Engineer: One acidic residue stands out at this site: an aspartate in a target loop, with an arginine of the target's own close by. The target is a SIS domain-containing protein from a Phycisphaerae bacterium, and the binder is a nanobody.

Target sequence: MKSHSDHSAAMTRAIEEAGRVPALMMQRVDVLSSVADLLISRLREERKVLTCGNGGSAAEASHLAEELVGRFRADRRALPAVCLCADAAALTCIANDWDYAEVFARQVEAHGAAGDVLIALSTSGRSPSIVRALERGRQRGLTTVGLLGSAGSPAQPLCDLSLTLDGLSAARVQEAHLLAIHLLLEQIDAAFAA
Starting nanobody: QVQLQESGGGLVQAGGSLRLTCALSERLRFAPVLGWFRQPPGKEREFVASLYRINGSTHYTDSVKGRFTISRDNAENTLYLQMNSLKTEDTAVYYCAANGQTDGPESVEYYYWGQGTQVTVSS

The predicted pose of the binder on its target:
């Protein structure tokens, strides 16, 4: 039987699971460095970054885009980024008139240009809206980056670069994605510092 | 479109040398792992060599160590496989490959592939 509250035990287990994230992310430094180098290179060429995700991953996609337009820590020029989750009118229009599966893909068609970078965040890698966005990005000559969950999802083969994280719940994957976002932003800030 | 394109294969006598070349597309310039695989007649595709972008470290399957060298020209965005002291068992279709992550550097599942180039080593 339980020796303390069910909340405390459940939170302790979740914190212990979260404690696995740094070691897993250490094993991903090579791909994170490649994504940072890609982003720095394309931003120097005046290409833009498009971000997308659903639910909690939409919030993280928005965070990444806003820190590029603003700044993360260092003063630097504004960098071109658009979160495809931000225009509620566009989302409702596309979902209502076509399908939710198209809500990001249609915006990639409208805003994406060859050499731009699409960053899709998806803990499952199975959401049709994410898969279709990545497909449309490739068709239009964007480089595709996935911040994903477990390896082997349908999104993964559509990504030129992908972060995968096996053995974590969706919440812990989103925590790892936030760490990845901050690591990327730190490198971008350093590259563009005055 | 075509992301990797191999060239340089052909017919060579045992003990000879070949240099394989792989042109990489711009979208793969920053791939963390590049590699060469081969498919011998009637066998499954097998790992030959890999090159890590960050530190330049290289890895080779045991049967080619000391004979094959993987390298990259960053300016030309080109990957090479120098094959020396070729043996008849090196006969295979050779594939250039790029992996967009670091997990499973020997796994065929996560690589982008070229079309392959035939290497035939005659006795």
């Amino acid at each position: 039987m339980k020796s303390h509250s069910d909340h405390s035990a459940a939170m302790t287990r979740a914190i212990e699971e979260a404690g696995r994230v740094p070691a897993l992310m250490m094993q991903r430094v090579d791909v994170l460095s490649s994504v940072a180098d890609l982003l720095i290179s394309r931003l120097r060429e005046e290409r833009k970054v498009l971000t997308c995700g659903n639910g909690g991953s939409a919030a993280e996609a928005s965070h990444l885009a806003e820190e590029l337009v603003g700044r993360f820590r260092a003063d630097r020029r504004a960098l071109p980024a658009v979160c495809l989750c931000a225009d509620a009118a566009a989302l409702t229009c596309i979902a209502n008139d076509w399908d939710y599966a198209e809500v990001f893909a249609r915006q990639v068609e409208a805003h994406g240009a060859a050499g731009d970078v699409l960053i899709a965040l998806s803990t499952s890698g199975r959401s049709p809206s994410i898969v279709r966005a990545l497909e449309r990005g490739r068709q239009r000559g964007l480089t595709t980056v996935g911040l994903l969950g477990s390896a082997g999802s349908p999104a993964q083969p559509l990504c030129d670069l992908s972060l995968t994280l096996d053995g974590l719940s969706a919440a812990r994957v989103q925590e790892a994605h936030l760490l990845a976002i901050h690591l990327l932003l730190e490198q971008i800030d350093a590259a563009f510092a005055a | 479109q075509v992301q990797l394109q191999e060239s340089g294969g052909g017919l060579v006598q045992a003990g000879g040398s070949l240099r394989l070349t792989c042109a990489l597309s711009e979208r793969l310039r920053f791939a963390p792992v590049l590699g060469w695989f081969r498919q011998p007649p009637g066998k499954e595709r097998e790992f030959v060599a890999s090159l890590y972008r960050i530190n330049g470290s290289t890895h080779y399957t045991d049967s080619v160590k000391g004979r094959f060298t993987i390298s990259r020209d960053n300016a030309e965005n080109t990957l090479y496989l120098q094959m020396n002291s070729l043996k008849t068992e090196d006969t295979a279709v050779y594939y250039c490959a790029a992996n967009g992550q670091t997990d499973g550097p020997e796994s065929v599942e996560y690589y982008y592939w070229g079309q392959g180039t035939q290497v035939t080593v005659s006795s």

Both chains are numbered sequentially as shown, so the nanobody numbers follow no antibody scheme. The aspartate is Asp160, and its neighbour is Arg138. What holds the nanobody there?

Analyst: Arg27 in CDR1 forms a salt bridge with target Asp160. Beside it, Phe30 and Pro32 lie against target helices, Arg53 in CDR2 pairs with target Asp37, and CDR3 covers the rest. All of this, poses and binding outcomes alike, comes from a structure prediction model; no assay has measured any of it.

Engineer: The first variant combines Arg27Val, Phe30Tyr and Gly100Phe. Arg27 also hydrogen-bonds to the backbone of target Leu142, Phe30 packs on Ser34, Asp37, Leu38 and Ser41, and Gly100 grazes Val31 and Ser162. What does the set do to the interaction?

Analyst: It is predicted to loosen it severely. The model finds no pose it trusts, so there are no new contacts to read. Valine has no charge to offer Asp160, which may contribute, but the three replacements are not separated.

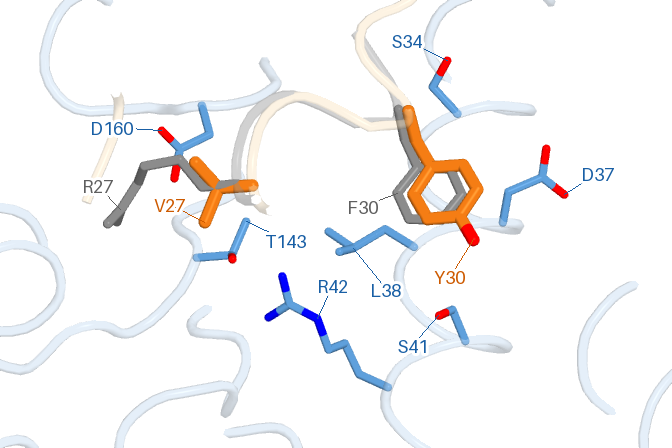
Close-up of Arg27Val and Phe30Tyr laid onto the earlier design's pose, with old side chains gray, new ones orange and target residues including Ser34, Asp37, Leu38 and Asp160 blue. Each close-up shows one of several predicted models, with close polar atoms joined by dashes; the discussion ignores those that don't recur across predictions.

Engineer: I would appreciate knowing whether Pro32Ser, alone, tends to improve or spoil binding. Pro32 packs on target Asp30, Val31 and Leu161.

Analyst: It tends to spoil it, by a wide margin in the predictions, and the bound pose is lost. Serine is smaller and more polar, so it probably covers Val31 and Leu161 less well.

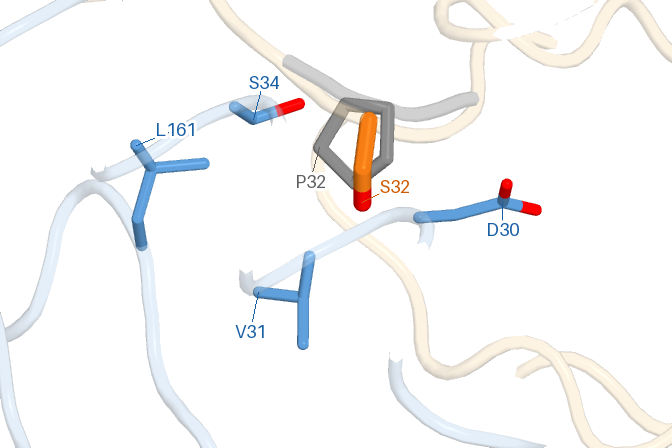
Close-up of Pro32Ser with target residues Asp30, Val31, Ser34 and Leu161.

Engineer: What verdict would you give Arg27Lys, Ile54Thr and Tyr110Phe together? Ile54 packs on target Asp30 and Ser33; Tyr110 has no steady contact.

Analyst: Unfavourable; predicted binding goes down, though not drastically. Lys27 keeps the salt bridge with Asp160 but loses the hydrogen bond to Leu142, a possible cause. Thr54 hydrogen-bonds to Asp30, and Phe110 still touches nothing steadily.

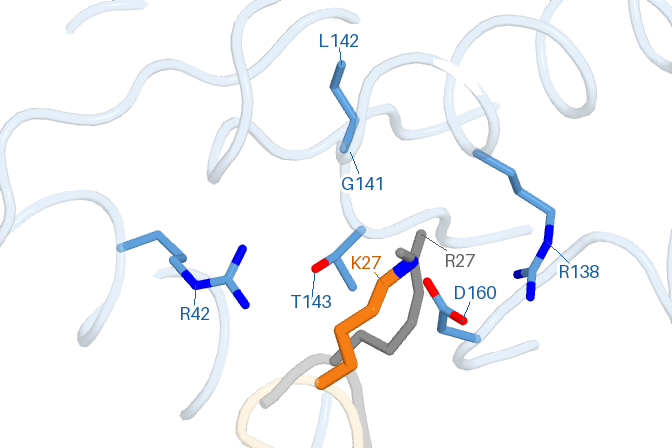
Close-up of Arg27Lys with target residues including Arg138, Leu142 and Asp160.

Engineer: What does Ala31Asn do on its own? Ala31 only brushes target Ser34 and Leu161.

Analyst: It is expected to loosen the interaction greatly, with no dependable pose left. A larger, polar side chain is likely a poor neighbour for Leu161.

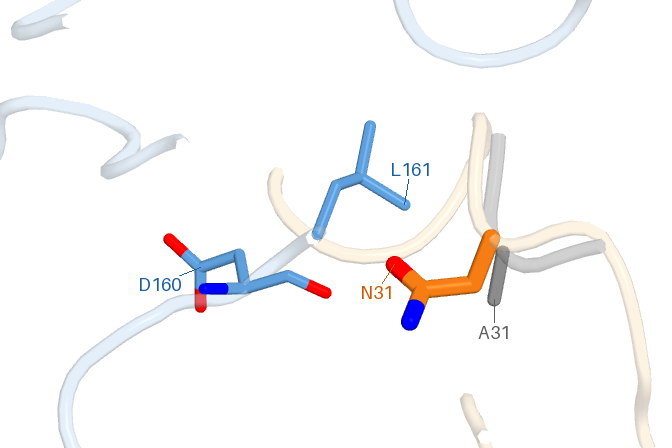
Close-up of Ala31Asn laid onto the earlier design's pose, with target residues Asp160 and Leu161.

Engineer: Does Arg27Gly with Phe30Tyr and Tyr112Arg tend to improve or spoil binding? The first two positions hold the contacts already described, and the Tyr112 side chain hydrogen-bonds to the backbone of target Cys159.

Analyst: It tends to spoil it, and the predicted drop is large. Again no pose is reliable. Glycine has no side chain to reach Asp160, a plausible factor. Phe30Tyr has so far appeared only alongside a lost Arg27, so its own effect stays unknown.

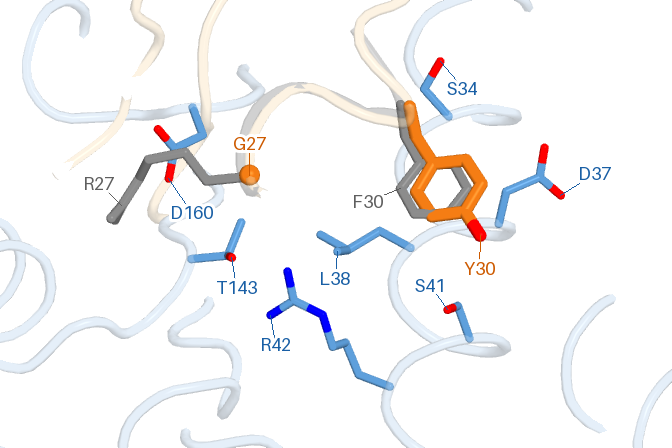
Close-up of Arg27Gly and Phe30Tyr laid onto the earlier design's pose, with target residues including Ser34, Asp37, Leu38 and Asp160.

Engineer: Your verdict on Arg27Leu, Phe30Leu and Asp103Tyr? Asp103 forms a salt bridge with target Arg28, though target Asp166 is also near.

Analyst: Unfavourable; modelled binding falls steeply and the pose dissolves. The set removes the charged partners of both Asp160 and Arg28, which probably hurts, but the shares cannot be divided.

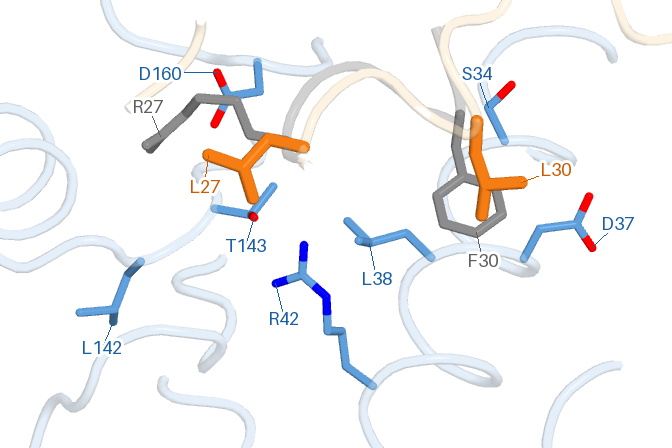
Close-up of Phe30Leu and Arg27Leu laid onto the earlier design's pose, with target residues including Asp37, Leu38, Leu142 and Asp160.

Engineer: What does Tyr112Leu do alone, given that hydrogen bond to Cys159?

Analyst: Nothing notable; the interaction is predicted to hold, and the reference stays as it is. Leu112 merely skims Arg138 and Asp160, and Pro32 loses its packing on Asp30 and Val31. The tyrosine's hydrogen bond seems to be worth little here.

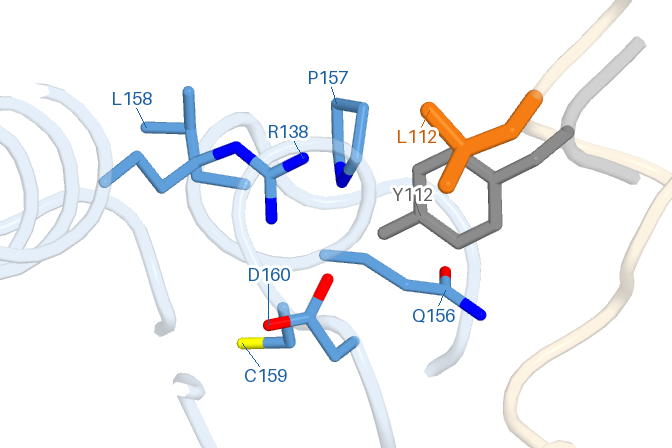
Close-up of Tyr112Leu with target residues including Arg138, Pro157, Cys159 and Asp160.

Engineer: And Arg27Ser, Pro32Glu and Ile54Lys, which alter the Asp160 salt bridge and the packing of Pro32 and Ile54: improve or spoil?

Analyst: Spoil, strongly, according to the predictions, with no credible pose. Glu32 would bring a negative charge towards Asp30, one likely problem among three changes.

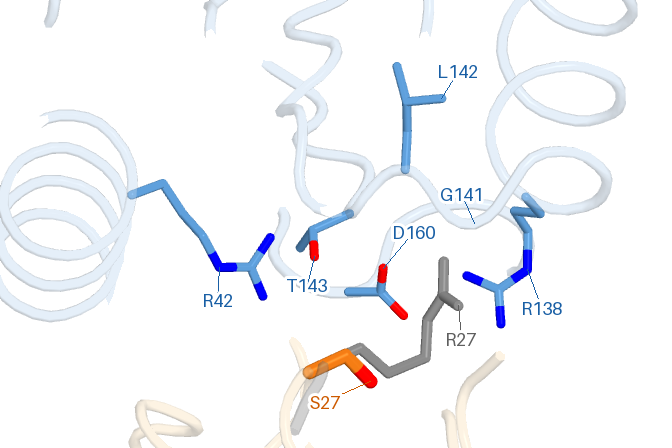
Close-up of Arg27Ser laid onto the earlier design's pose, with target residues including Arg138, Leu142 and Asp160.

Engineer: What verdict for Gly100Phe, Gln101Leu and Thr102Leu? Gln101 hydrogen-bonds to target Thr164. The Thr102 side chain hydrogen-bonds to the backbone of Gln27, and the residue packs on Asp30.

Analyst: Unfavourable; computed binding drops far, and the model cannot place the nanobody. Phenylalanine is much bulkier than glycine and may not fit at 100, though the set does not isolate it.

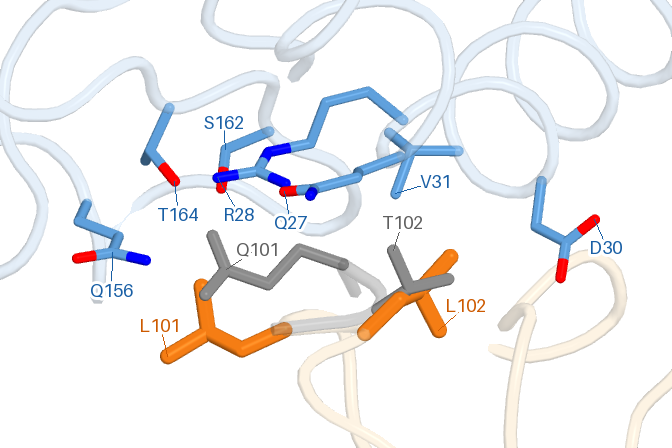
Close-up of Thr102Leu and Gln101Leu with target residues including Gln27, Asp30, Ser162 and Thr164.

Engineer: What does Ile54Arg do by itself, where Ile54 packs on Asp30 and Ser33?

Analyst: It is predicted to tighten the interaction markedly, so Arg54 joins the reference. It packs on Val29, Asp30 and Ser33 and forms a salt bridge with Asp30. That opposite charge is the likely gain. Elsewhere, Gln101 gains a hydrogen bond to Ser162 while Arg53 loses one to Ser34.

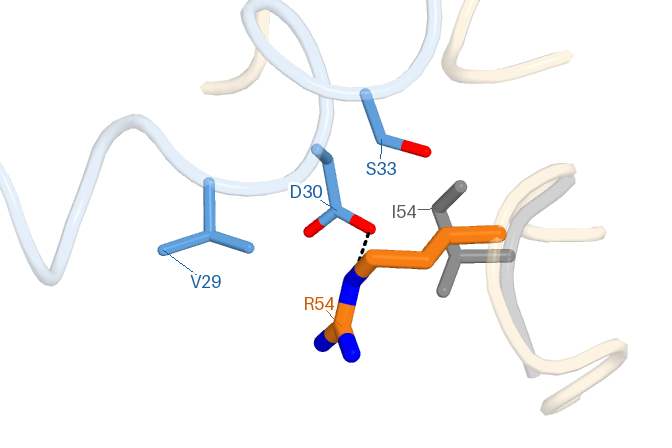
Close-up of Ile54Arg with target residues Val29, Asp30 and Ser33.

Engineer: From that reference, do Glu26Gln, Ala31Leu and Arg54Ser tend to improve or spoil binding? Glu26 has a salt bridge with target Arg42, and Ala31 still has only slight contact.

Analyst: They tend to spoil it, with a large predicted loss and no firm pose. Uncharged Ser54 cannot keep the pairing with Asp30, which may be part of it.

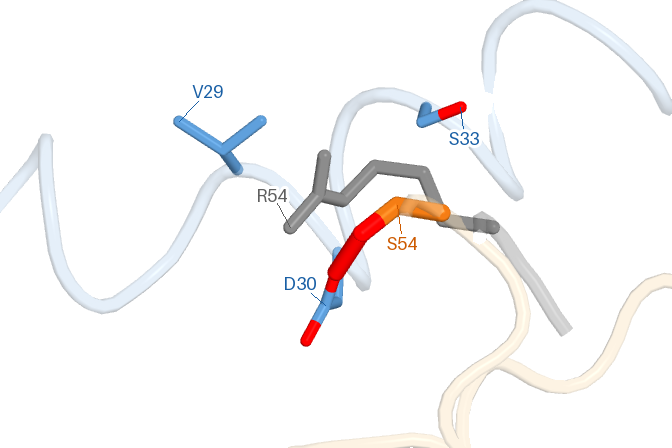
Close-up of Arg54Ser with target residues Val29, Asp30 and Ser33.

Engineer: Your verdict on Ala31Val, Gln101Gly and Tyr112Phe? Gln101 now hydrogen-bonds to Gln156, Ser162 and Thr164, while Ala31 and Tyr112 make only light contacts.

Analyst: Favourable; predicted binding goes up, and all three carry forward. The nanobody's Val31 packs on Leu161 and Phe112 on Cys159 and Asp160, while Gly101 keeps only faint contact. Gln3 gains a hydrogen bond to Arg138, Tyr111 packs on Pro157, and Glu26 loses its salt bridge. The added nonpolar surface may outweigh the lost hydrogen bonds, but no single replacement earns the credit.

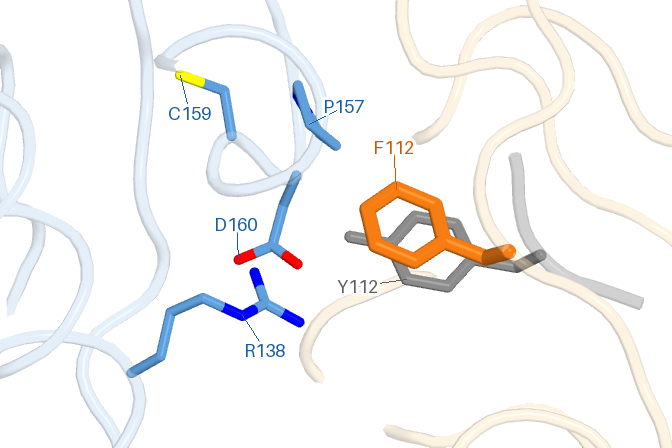
Close-up of Tyr112Phe with target residues Arg138, Pro157, Cys159 and Asp160.

Engineer: What do Phe30Leu, Arg53Glu and Gly100Lys do? Phe30 packs on Asp37, Leu38 and Ser41, Arg53 pairs with Asp37, and Gly100 shares a backbone-to-backbone hydrogen bond with Ser162.

Analyst: They are predicted to loosen the interaction drastically, leaving no usable pose. Glu53 would set a negative charge against Asp37, a probable contributor.

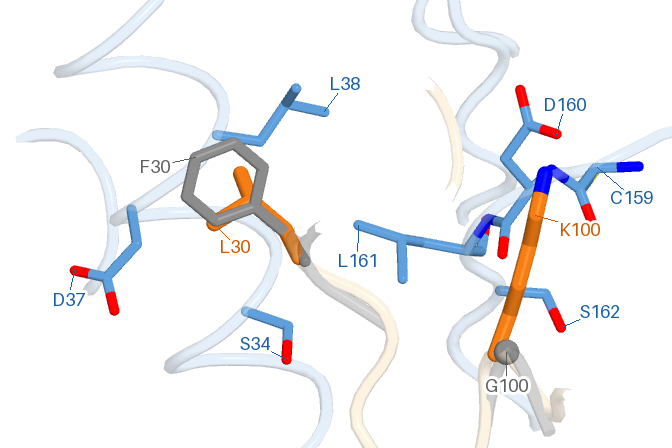
Close-up of Phe30Leu and Gly100Lys laid onto the earlier design's pose, with target residues including Asp37, Leu38, Leu161 and Ser162.

Engineer: Would Glu26Thr, Pro32Arg and Arg53Trp improve or spoil binding? Glu26 now barely meets Arg42, Pro32 packs on Asp30 and Val31, and Arg53 pairs with Asp37.

Analyst: Spoil, heavily, in the predictions, and the pose is gone. Tryptophan cannot supply the charge that Asp37 had, though the other two changes may matter as well.

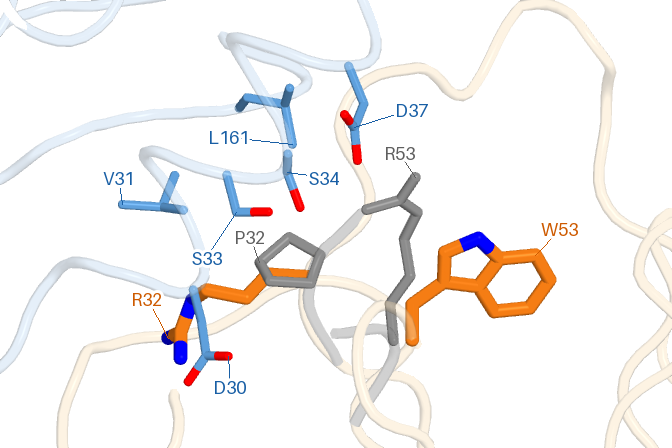
Close-up of Pro32Arg and Arg53Trp laid onto the earlier design's pose, with target residues including Asp30, Val31, Asp37 and Leu161.

Engineer: What verdict for Arg27Gly, Gly101Arg and Asp103Glu? Arg27 still holds Asp160, while Gly101 and Asp103 have marginal contacts.

Analyst: Unfavourable; expected binding falls a long way. Gly27 barely reaches Thr143 and Asp160, and Arg101 makes only loose contacts. Glu103 does gain a salt bridge with Arg28, but that apparently cannot make up for the rest, perhaps chiefly the lost charge at 27.

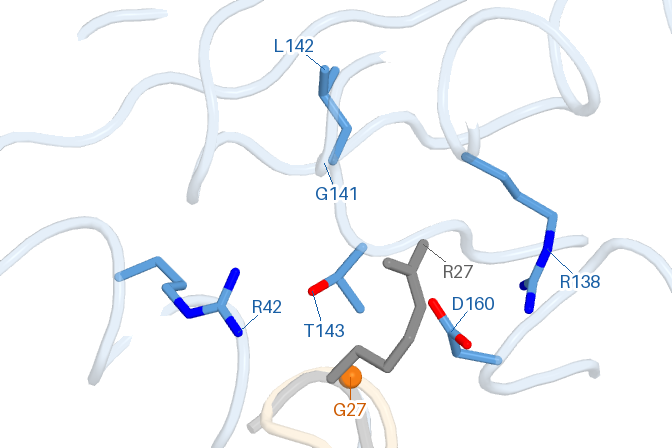
Close-up of Arg27Gly with target residues including Arg138, Leu142, Thr143 and Asp160.

Engineer: What do Arg53Phe, Asp103Glu and Glu109Lys do? Arg53 pairs with Asp37, Asp103 grazes Arg28, and Glu109 touches nothing steadily.

Analyst: They are modelled as loosening the interaction badly. Phe53 has only slight contact with Asp37, and neither Glu103 nor Lys109 has a steady one. Phe30 gains packing on Ser34, but Pro32 loses Asp30 and Val31. The missing positive charge at 53 is a reasonable suspect.

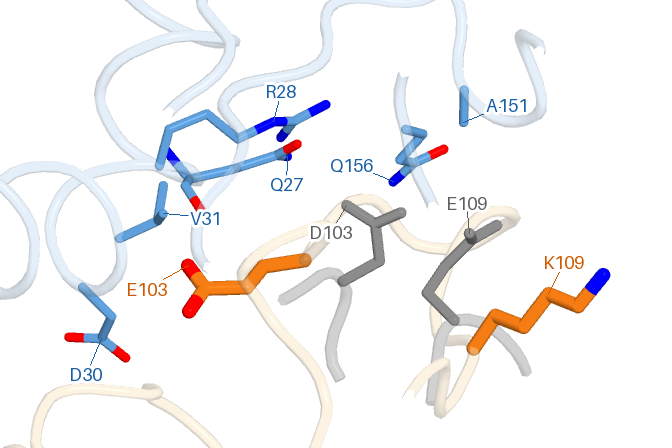
Close-up of Asp103Glu and Glu109Lys with target residues including Gln27, Arg28, Asp30 and Gln156.

Engineer: Do Leu34Ser, Asn99Ala and Thr102Val improve or spoil binding? Only Thr102 is near the target, lightly touching Gln27, Arg28 and Asp30.

Analyst: They tend to improve it, a plain predicted gain, and all three enter the reference. The backbone of Val102 hydrogen-bonds to Arg28; Ser34 and Ala99 touch nothing steadily. Glu26 regains its salt bridge with Arg42, Leu28 packs on Asp160 and Phe30 on Ser34, while the nanobody's Val31 loses its packing on Leu161. The contacts do not show which replacement matters.

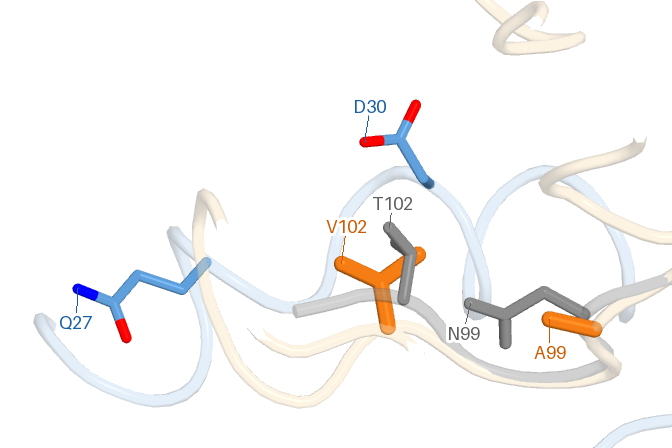
Close-up of Thr102Val and Asn99Ala with target residues Gln27 and Asp30.

Engineer: Your verdict on Glu26Tyr, Arg27Glu and Phe112Trp? Glu26 pairs with Arg42, Arg27 with Asp160, and Phe112 packs on Asp160.

Analyst: Unfavourable; predicted binding collapses. Tyr26 hydrogen-bonds to Arg42 and Glu45, and Trp112 packs on Cys159 and Asp160, yet Glu27 makes only weak contact near Asp160. Two negative charges facing each other is the likeliest trouble. Gln3 and Leu28 also lose their contacts with Arg138 and Asp160.

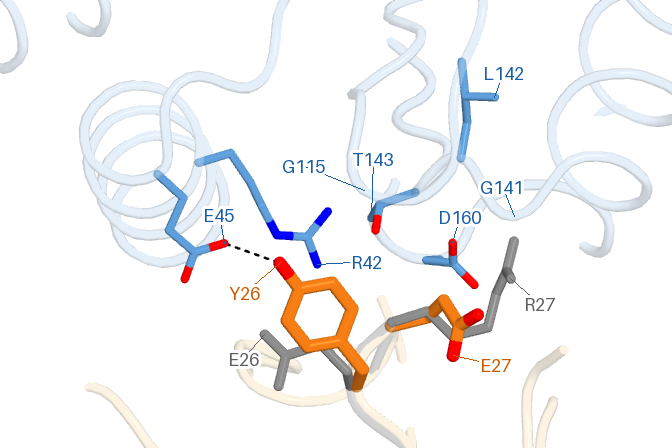
Close-up of Arg27Glu and Glu26Tyr with target residues including Arg42, Glu45, Thr143 and Asp160.

Engineer: Which design stands at the end?

Analyst: The reference carrying Ala31Val, Leu34Ser, Ile54Arg, Asn99Ala, Gln101Gly, Thr102Val and Tyr112Phe, predicted to bind far better than the start.

Final design: QVQLQESGGGLVQAGGSLRLTCALSERLRFVPVSGWFRQPPGKEREFVASLYRRNGSTHYTDSVKGRFTISRDNAENTLYLQMNSLKTEDTAVYYCAAAGGVDGPESVEYYFWGQGTQVTVSS

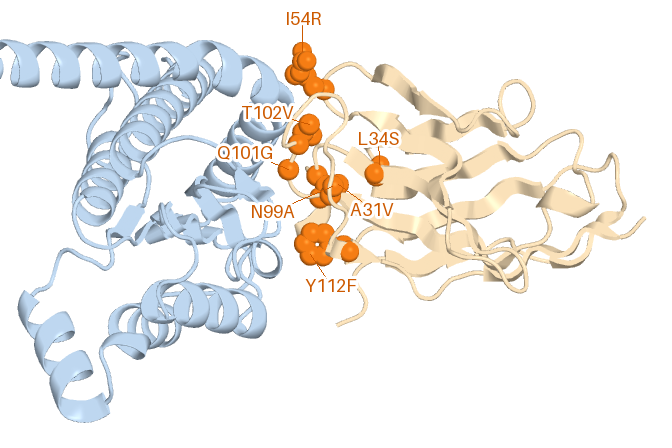
The whole final complex, with the target pale blue, the nanobody pale orange and the side chains that differ from the start shown as orange spheres.

Engineer: So what does this target want from a binder?

Analyst: The predictions favor positive charge facing its aspartates. Arg54 against Asp30 is the clearest case, because it was tested alone. Arg27 against Asp160 and Arg53 against Asp37 look just as important, since every set replacing either one lost, but neither was isolated. Even lysine at 27 came with a loss.

Between those charges, keep Pro32, whose change to serine fails alone, and a small nonpolar residue at 31, where asparagine fails alone and valine sits in a favoured set. Phe30 and Gly100 are best kept too, though their replacements were only tried in groups. Position 112 is more forgiving: leucine is neutral, and phenylalanine belongs to a gaining set. Gly101 and Val102 also arrived with gains, so side-chain hydrogen bonds there seem dispensable.

Avoid negative charge facing Asp30, Asp37 or Asp160, polar groups beside Leu161, and bulk at 100.